# Reshaping a minibinder on a metal-dependent hydrolase

The surface this minibinder covers, on a metal-dependent hydrolase from Acidobacteriota, spans a short helix, neighboring strands and loops dotted with acidic side chains. The 66-residue binder lays two helices across it.

Target sequence: MDQNSSDWTECETTKHQDHVIAHVLGATVLGWFIAGEAAHLLLDIGFLWTIYLDGEMNLLPQGVAISEMDANEITSADKTEVAFDAQLLLSEGREATGLKRFTAAPVECLITTVECFAANSNRRIVVNGEEAKIEVVTSLETAKVSVFTYPG

Starting binder: QRSDSYLRRFLYYLPYFIEYVEERGEGNPERIRRLIAIARRLIRETDDPEIKKELSEALKRLLRLQ

The predicted pose of the binder on its target:
Amino acid sequence: MDQNSSDWTECETTKHQDHVIAHVLGATVLGWFIAGEAAHLLLDIGFLWTIYLDGEMNLLPQGVAISEMDANEITSADKTEVAFDAQLLLSEGREATGLKRFTAAPVECLITTVECFAANSNRRIVVNGEEAKIEVVTSLETAKVSVFTYPG
Amino acid sequence: QRSDSYLRRFLYYLPYFIEYVEERGEGNPERIRRLIAIARRLIRETDDPEIKKELSEALKRLLRLQ
């Protein structure tokens, strides 16, 4: 896969990224959705962790994060579906069914640490869990955001 | 065995988490219990005595948050 090329180099994190990462330690990823050229990971602590194309990050209570997304990022109808899905995930966990906008996390990722890699204008954010990991891979050139999961 | 990068990143971020909890007087008790369990496991599994020492100090700080 292109994200595994020999060109990936671990990159320094900004102070803001460090504070976000520290606040997600020990949380479990319930699921995610992609919108506004970003990945939005819902955590079992009730926060939405947003990872942008350039690898920058934000962390907000999920209701605040969703309400602040504008029409350029997500339609009002999609916002309603995202908000409903978030409530299902928070109440039922990653085994929730009937989700319309979120992808439920197919692995249990209890976050232990986060590693950041760069290759040219691409970023790879590795969310390491105890038993699995989740990777967010972005490309500024193509404006693509992808999420991959790996066991163990 | 976890890689050195993994262990150093865990040790790098954990003090930020601890300082946040200490300053706010709040923490999710379940998240603190999870981090304690993780730290204990990493101490058992780590061969590097310096990393064991750092993990043990972090564990002591986590236990105070309970």

All structures and binding effects here come from computation, and none is an experimental measurement. Each step alters the working design, the best one so far, and is compared with it. Replacements are always in the binder.

## 1. Tyr6 and Arg31

In the binder's first helix, Tyr6 hydrogen-bonds to target Thr112 and touches Thr113 and Asn128. In its second, Arg31 bonds to the target's His23 backbone and touches Gly26 and Ile45. What does Y6R/R31K do?

The pair ranks worse and is dropped. Arg6 loses Thr112, while Lys31 gives up Ile45 but adds a backbone bond to Leu25. Binder Arg2 and Ile38 also lose contacts with target Glu130. Either replacement could be responsible.

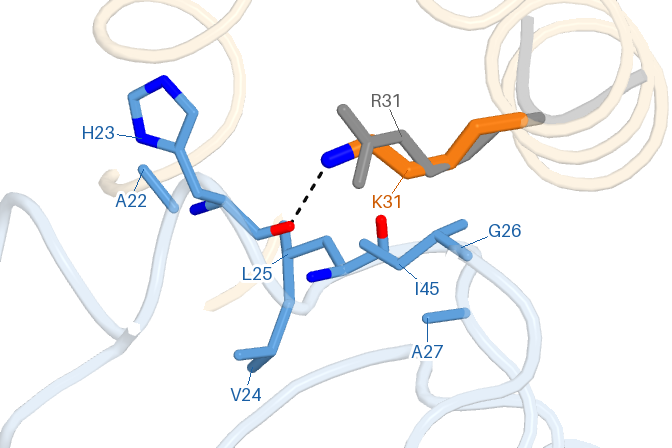
R31K near target His23, Leu25 and Ile45, with the old side chain gray, the new one orange and the target blue, as in all close-ups. Each close-up shows one of several predicted models, with close polar atoms joined by dashes; the text counts only contacts that most of the models share.

## 2. Tyr13

Binder Tyr13, in the first helix, rests against target Asp18, Ile21 and Leu25. How does Y13V compare?

It scores below the working design. Valine keeps Ile21 and Leu25 but misses Asp18, suggesting that the ring's reach matters.

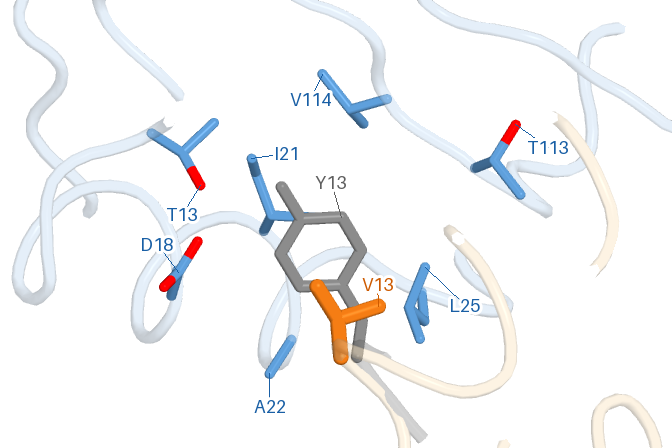
Y13V beside target Asp18, Ile21 and Leu25.

## 3. Ile38

On the second helix, binder Ile38 meets target Thr112 and Glu130. What happens when I38V removes a methyl group?

The replacement is predicted to improve binding and is kept. Valine has the same partners, and binder Phe17 now reaches target Leu25. A smaller side chain may let the helices settle more comfortably.

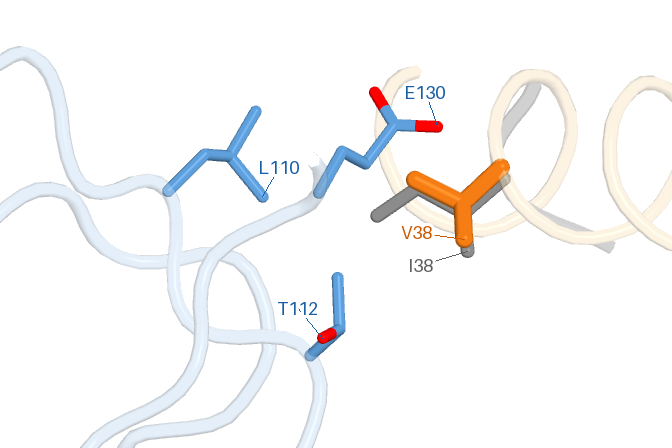
I38V near target Leu110, Thr112 and Glu130.

## 4. Arg9 and Glu30

Binder Arg9 forms a salt bridge from the first helix to target Glu10 and touches Thr113. Glu30, in the second helix, has no lasting target contact. How does R9K/E30I fare?

It ranks better, and both replacements carry forward. Lys9 preserves the old contacts and adds target Glu115, while Ile30 stays out of the interface. Binder Arg31 also gains target Ala27. Lysine plausibly suits its acidic neighbors, but the credit cannot be divided.

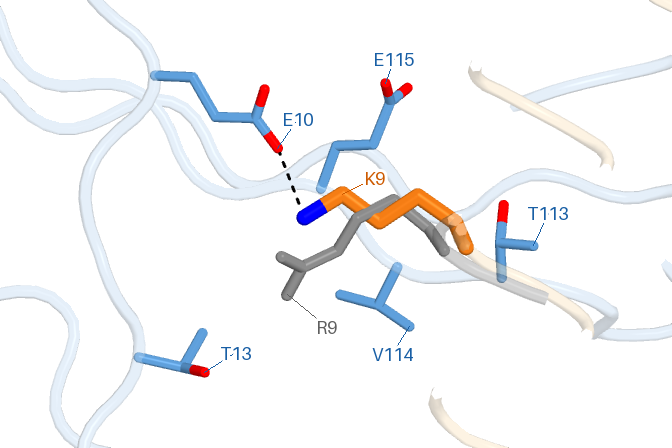
R9K among target Glu10, Thr113 and Glu115.

## 5. Arg34

From the second helix, binder Arg34 pairs with target Asp44, hydrogen-bonds to the Gly26 backbone and leans on Leu110. What is the effect of R34N?

The predicted effect is negative, so arginine stays. Asparagine retains the backbone bond and Leu110, but is short and neutral. The missing salt bridge is the likely cost.

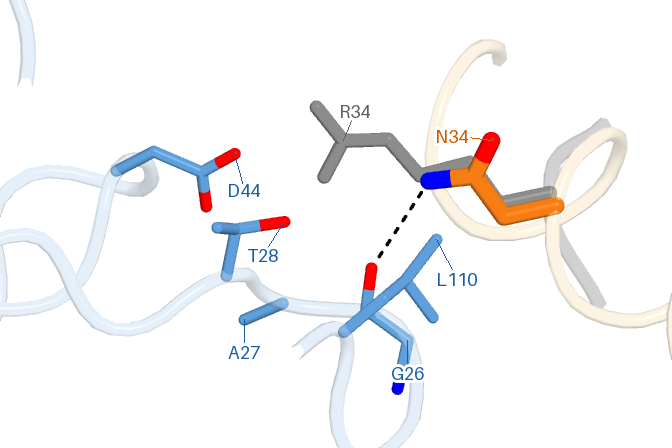
R34N near target Gly26, Asp44 and Leu110.

## 6. Arg31

Binder Arg31 now bonds to the backbone of target His23 and Leu25 and touches Gly26, Ala27 and Ile45. Where does R31Q rank?

It scores above the working design and is adopted. Glutamine keeps everything except Ala27, and binder Phe17 moves from target Leu25 to Ala22. A neutral amide apparently serves this backbone well, perhaps because it is cheaper to shield from water than a charge.

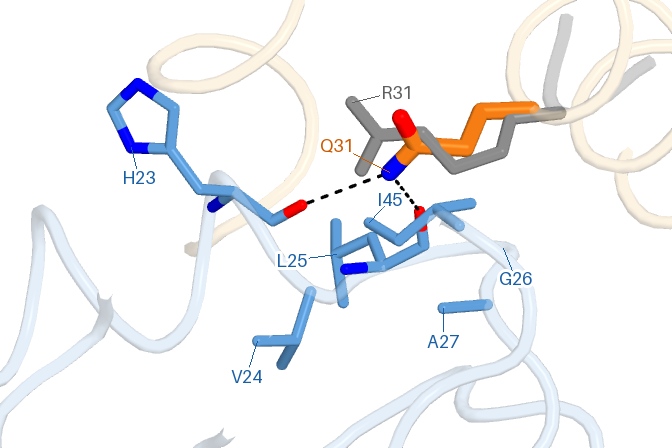
R31Q beside target His23, Leu25, Gly26 and Ile45.

## 7. Gln31

Binder Gln31 combines those backbone bonds with contacts to target Gly26 and Ile45. What follows from Q31M, similar in length but nonpolar?

Methionine is predicted to impair binding, and glutamine remains. Gly26 and Ile45 are still touched, but the hydrogen bonds vanish, as does binder Phe17's contact with target Ala22. Filling the space seems insufficient without a hydrogen-bond donor.

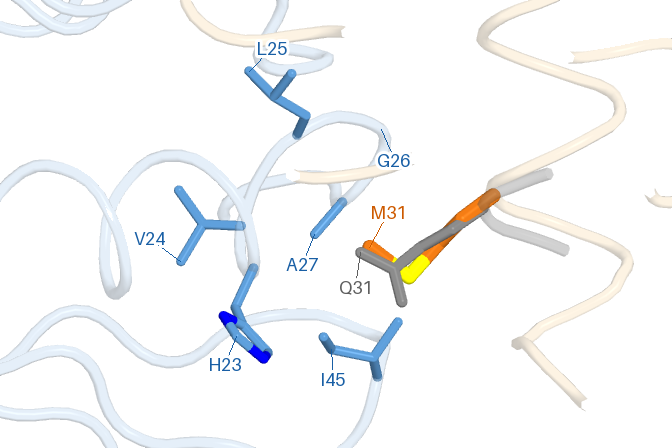
Q31M near target His23, Leu25, Gly26 and Ile45.

## 8. Tyr13

Binder Tyr13 still lies against target Asp18, Ile21 and Leu25. How does Y13V behave in the updated working design?

It ranks far worse and is discarded. Valine touches Ile21, Leu25 and now Ala22, but again loses Asp18. That supports a role for the ring, though the contacts do not explain the larger penalty.

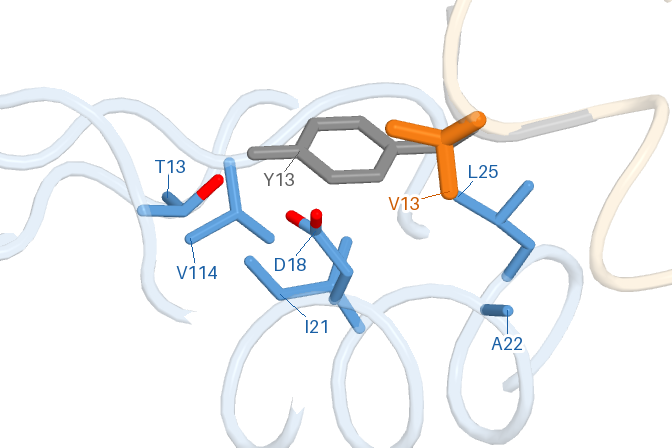
Y13V among target Asp18, Ile21, Ala22 and Leu25.

## 9. Arg34

Binder Arg34 links target Asp44, Gly26 and Leu110. What does R34I, a branched hydrophobic replacement, do here?

The predicted effect is strongly negative, and arginine is retained. Isoleucine touches Gly26 and Leu110 with neither salt bridge nor hydrogen bond. The binder shifts, and its Phe10 leaves target Thr112, suggesting that the polar links help position it.

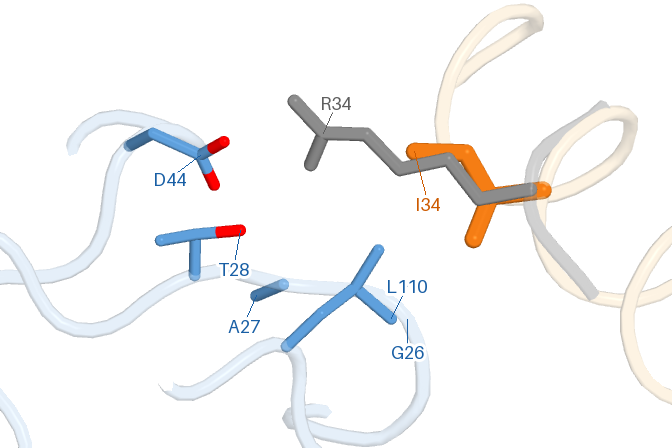
R34I near target Gly26, Asp44 and Leu110.

## 10. Lys9

Binder Lys9 pairs with target Glu10 and contacts Thr113 and Glu115. What comes of K9Y?

It scores far below the working design, which keeps lysine. The binder adopts a different pose, with Tyr9 only grazing target His19, Val20 and Leu59. A bulky neutral ring probably cannot replace a flexible positive charge between glutamates.

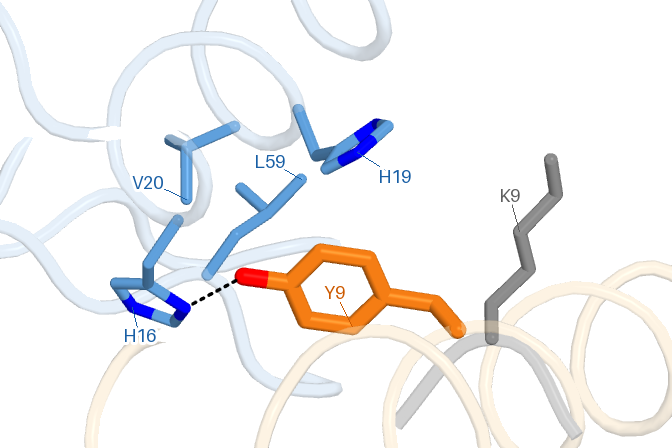
K9Y near target His19, Val20 and Leu59, with the old binder superimposed on the new pose.

## 11. Tyr12

In the first helix, binder Tyr12 rests on target Asp18 and hydrogen-bonds to it. What difference does Y12K make?

Predicted binding is essentially unchanged, and tyrosine stays. Lysine leaves Asp18 and merely brushes target Thr13, while binder Tyr20 gains a hydrogen bond to target His23. Either that compensates or the original contact contributes little.

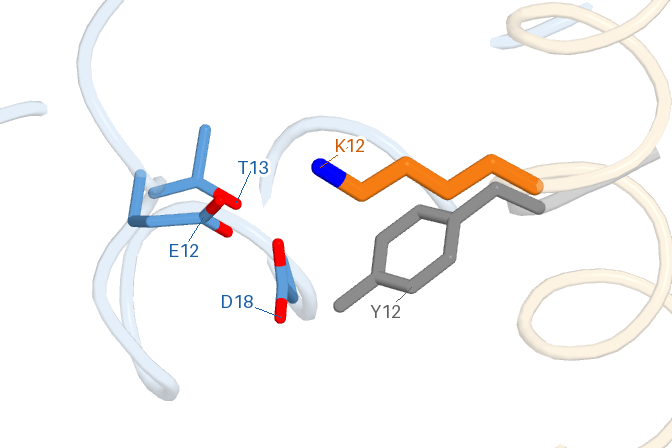
Y12K near target Thr13 and Asp18.

## 12. Val38

Binder Val38 sits against target Thr112 and Glu130. How does the larger side chain of V38Y fare?

It ranks worse, so valine remains. Tyrosine has the same partners and binder Tyr16 touches target His19, but binder Phe10 loses Thr112. Together with step 3, this suggests limited room here.

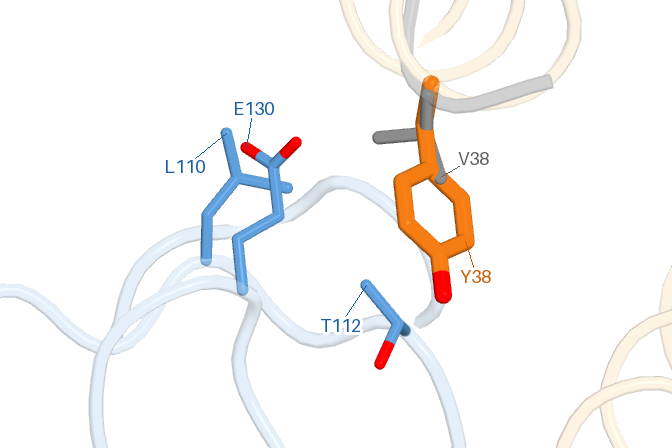
V38Y beside target Thr112 and Glu130.

## 13. Arg34

Binder Arg34 bonds to target Asp44 and Gly26 while touching Leu110. What about R34L, given leucine's preference for helices?

Leucine is predicted to impair binding severely and is rejected. It keeps only Leu110, although binder Tyr16 picks up target His19. Both hydrophobic replacements cost more than asparagine, consistent with the backbone bond and the salt bridge each contributing.

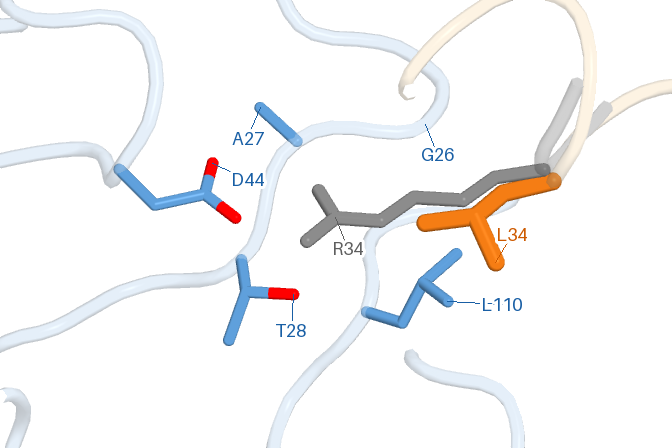
R34L near target Gly26, Asp44 and Leu110.

## 14. Phe10

Binder Phe10, in the first helix, lies against target Thr112. What results when F10W enlarges the ring?

The variant scores far below the working design and is dropped. Tryptophan keeps the contact and adds a hydrogen bond to the Thr112 backbone, while binder Tyr16 touches target His19. These gains do not explain the result; the extra bulk may strain the fit.

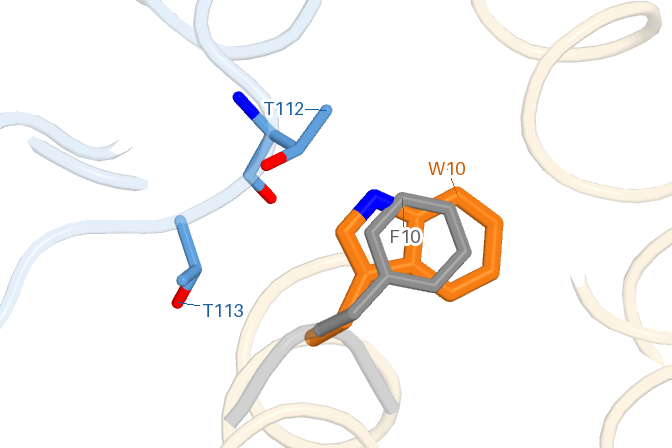
F10W beside target Thr112 and Thr113.

## 15. Asn28 and Gln31

Binder Asn28, in a loop, just grazes target Ile45, while Gln31 bonds to the His23 and Leu25 backbone. What does N28Q/Q31E bring?

The pair ranks far worse and is set aside. The binder cannot be placed reliably, so its new contacts are unknown. Glutamate lacks glutamine's donor and may be repelled by backbone carbonyls, but its effect cannot be separated from that of N28Q.

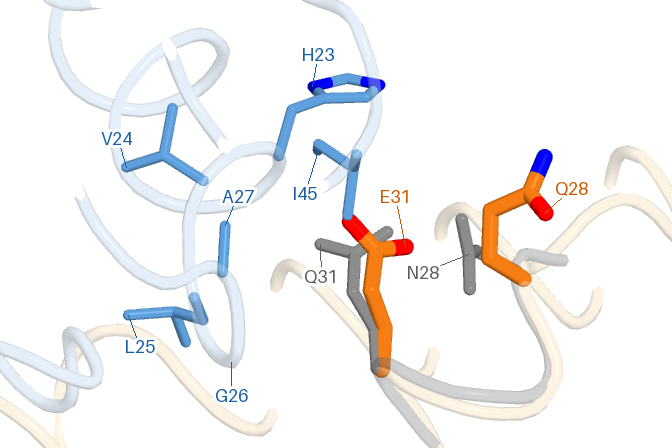
N28Q/Q31E near target His23, Leu25 and Ile45, with the variant superimposed on the earlier design's pose.

## 16. Tyr20

Binder Tyr20, in the first helix, touches target His23. What happens when Y20F removes its hydroxyl?

It ranks about level, and the working design keeps tyrosine. Phenylalanine meets His23 too, so the hydroxyl appears dispensable.

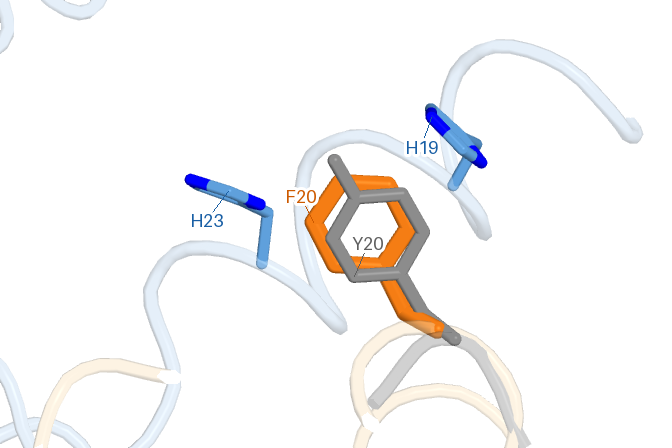
Y20F near target His19 and His23.

## The resulting design

The best design carries R9K/E30I/R31Q/I38V. It ranks far better than the starting binder, and its interface is predicted with confidence.

Final binder: QRSDSYLRKFLYYLPYFIEYVEERGEGNPIQIRRLIAVARRLIRETDDPEIKKELSEALKRLLRLQ

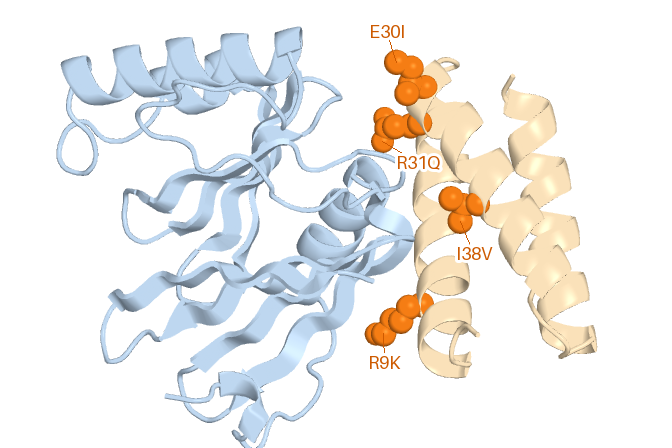
The final complex, with the target pale blue, the binder pale orange and side chains that differ from the start as orange spheres.

## What this target wants

The predictions favor positive charges facing the target's acidic loops: binder Arg34 at Asp44 and Lys9 at Glu10. Along the target's His23 to Gly26 backbone they favor hydrogen-bond donors, supplied by binder Gln31 and Arg34. Binder Tyr13 provides broad aromatic coverage of target Asp18, Ile21 and Leu25, while target Thr112 is best met by phenylalanine at binder position 10 and a compact valine at 38.

Binder positions 12 and 20 tolerate the replacements tried. Binder Tyr6 and Ile30 are never tested alone, and the links from binder Arg2 and Arg41 to target Glu130 are not tested directly.

The predictions argue against removing the binder's charge at 9 or 34, making 31 nonpolar, shrinking 13, or adding bulk at 10 or 38, even when that bulk brings a new hydrogen bond.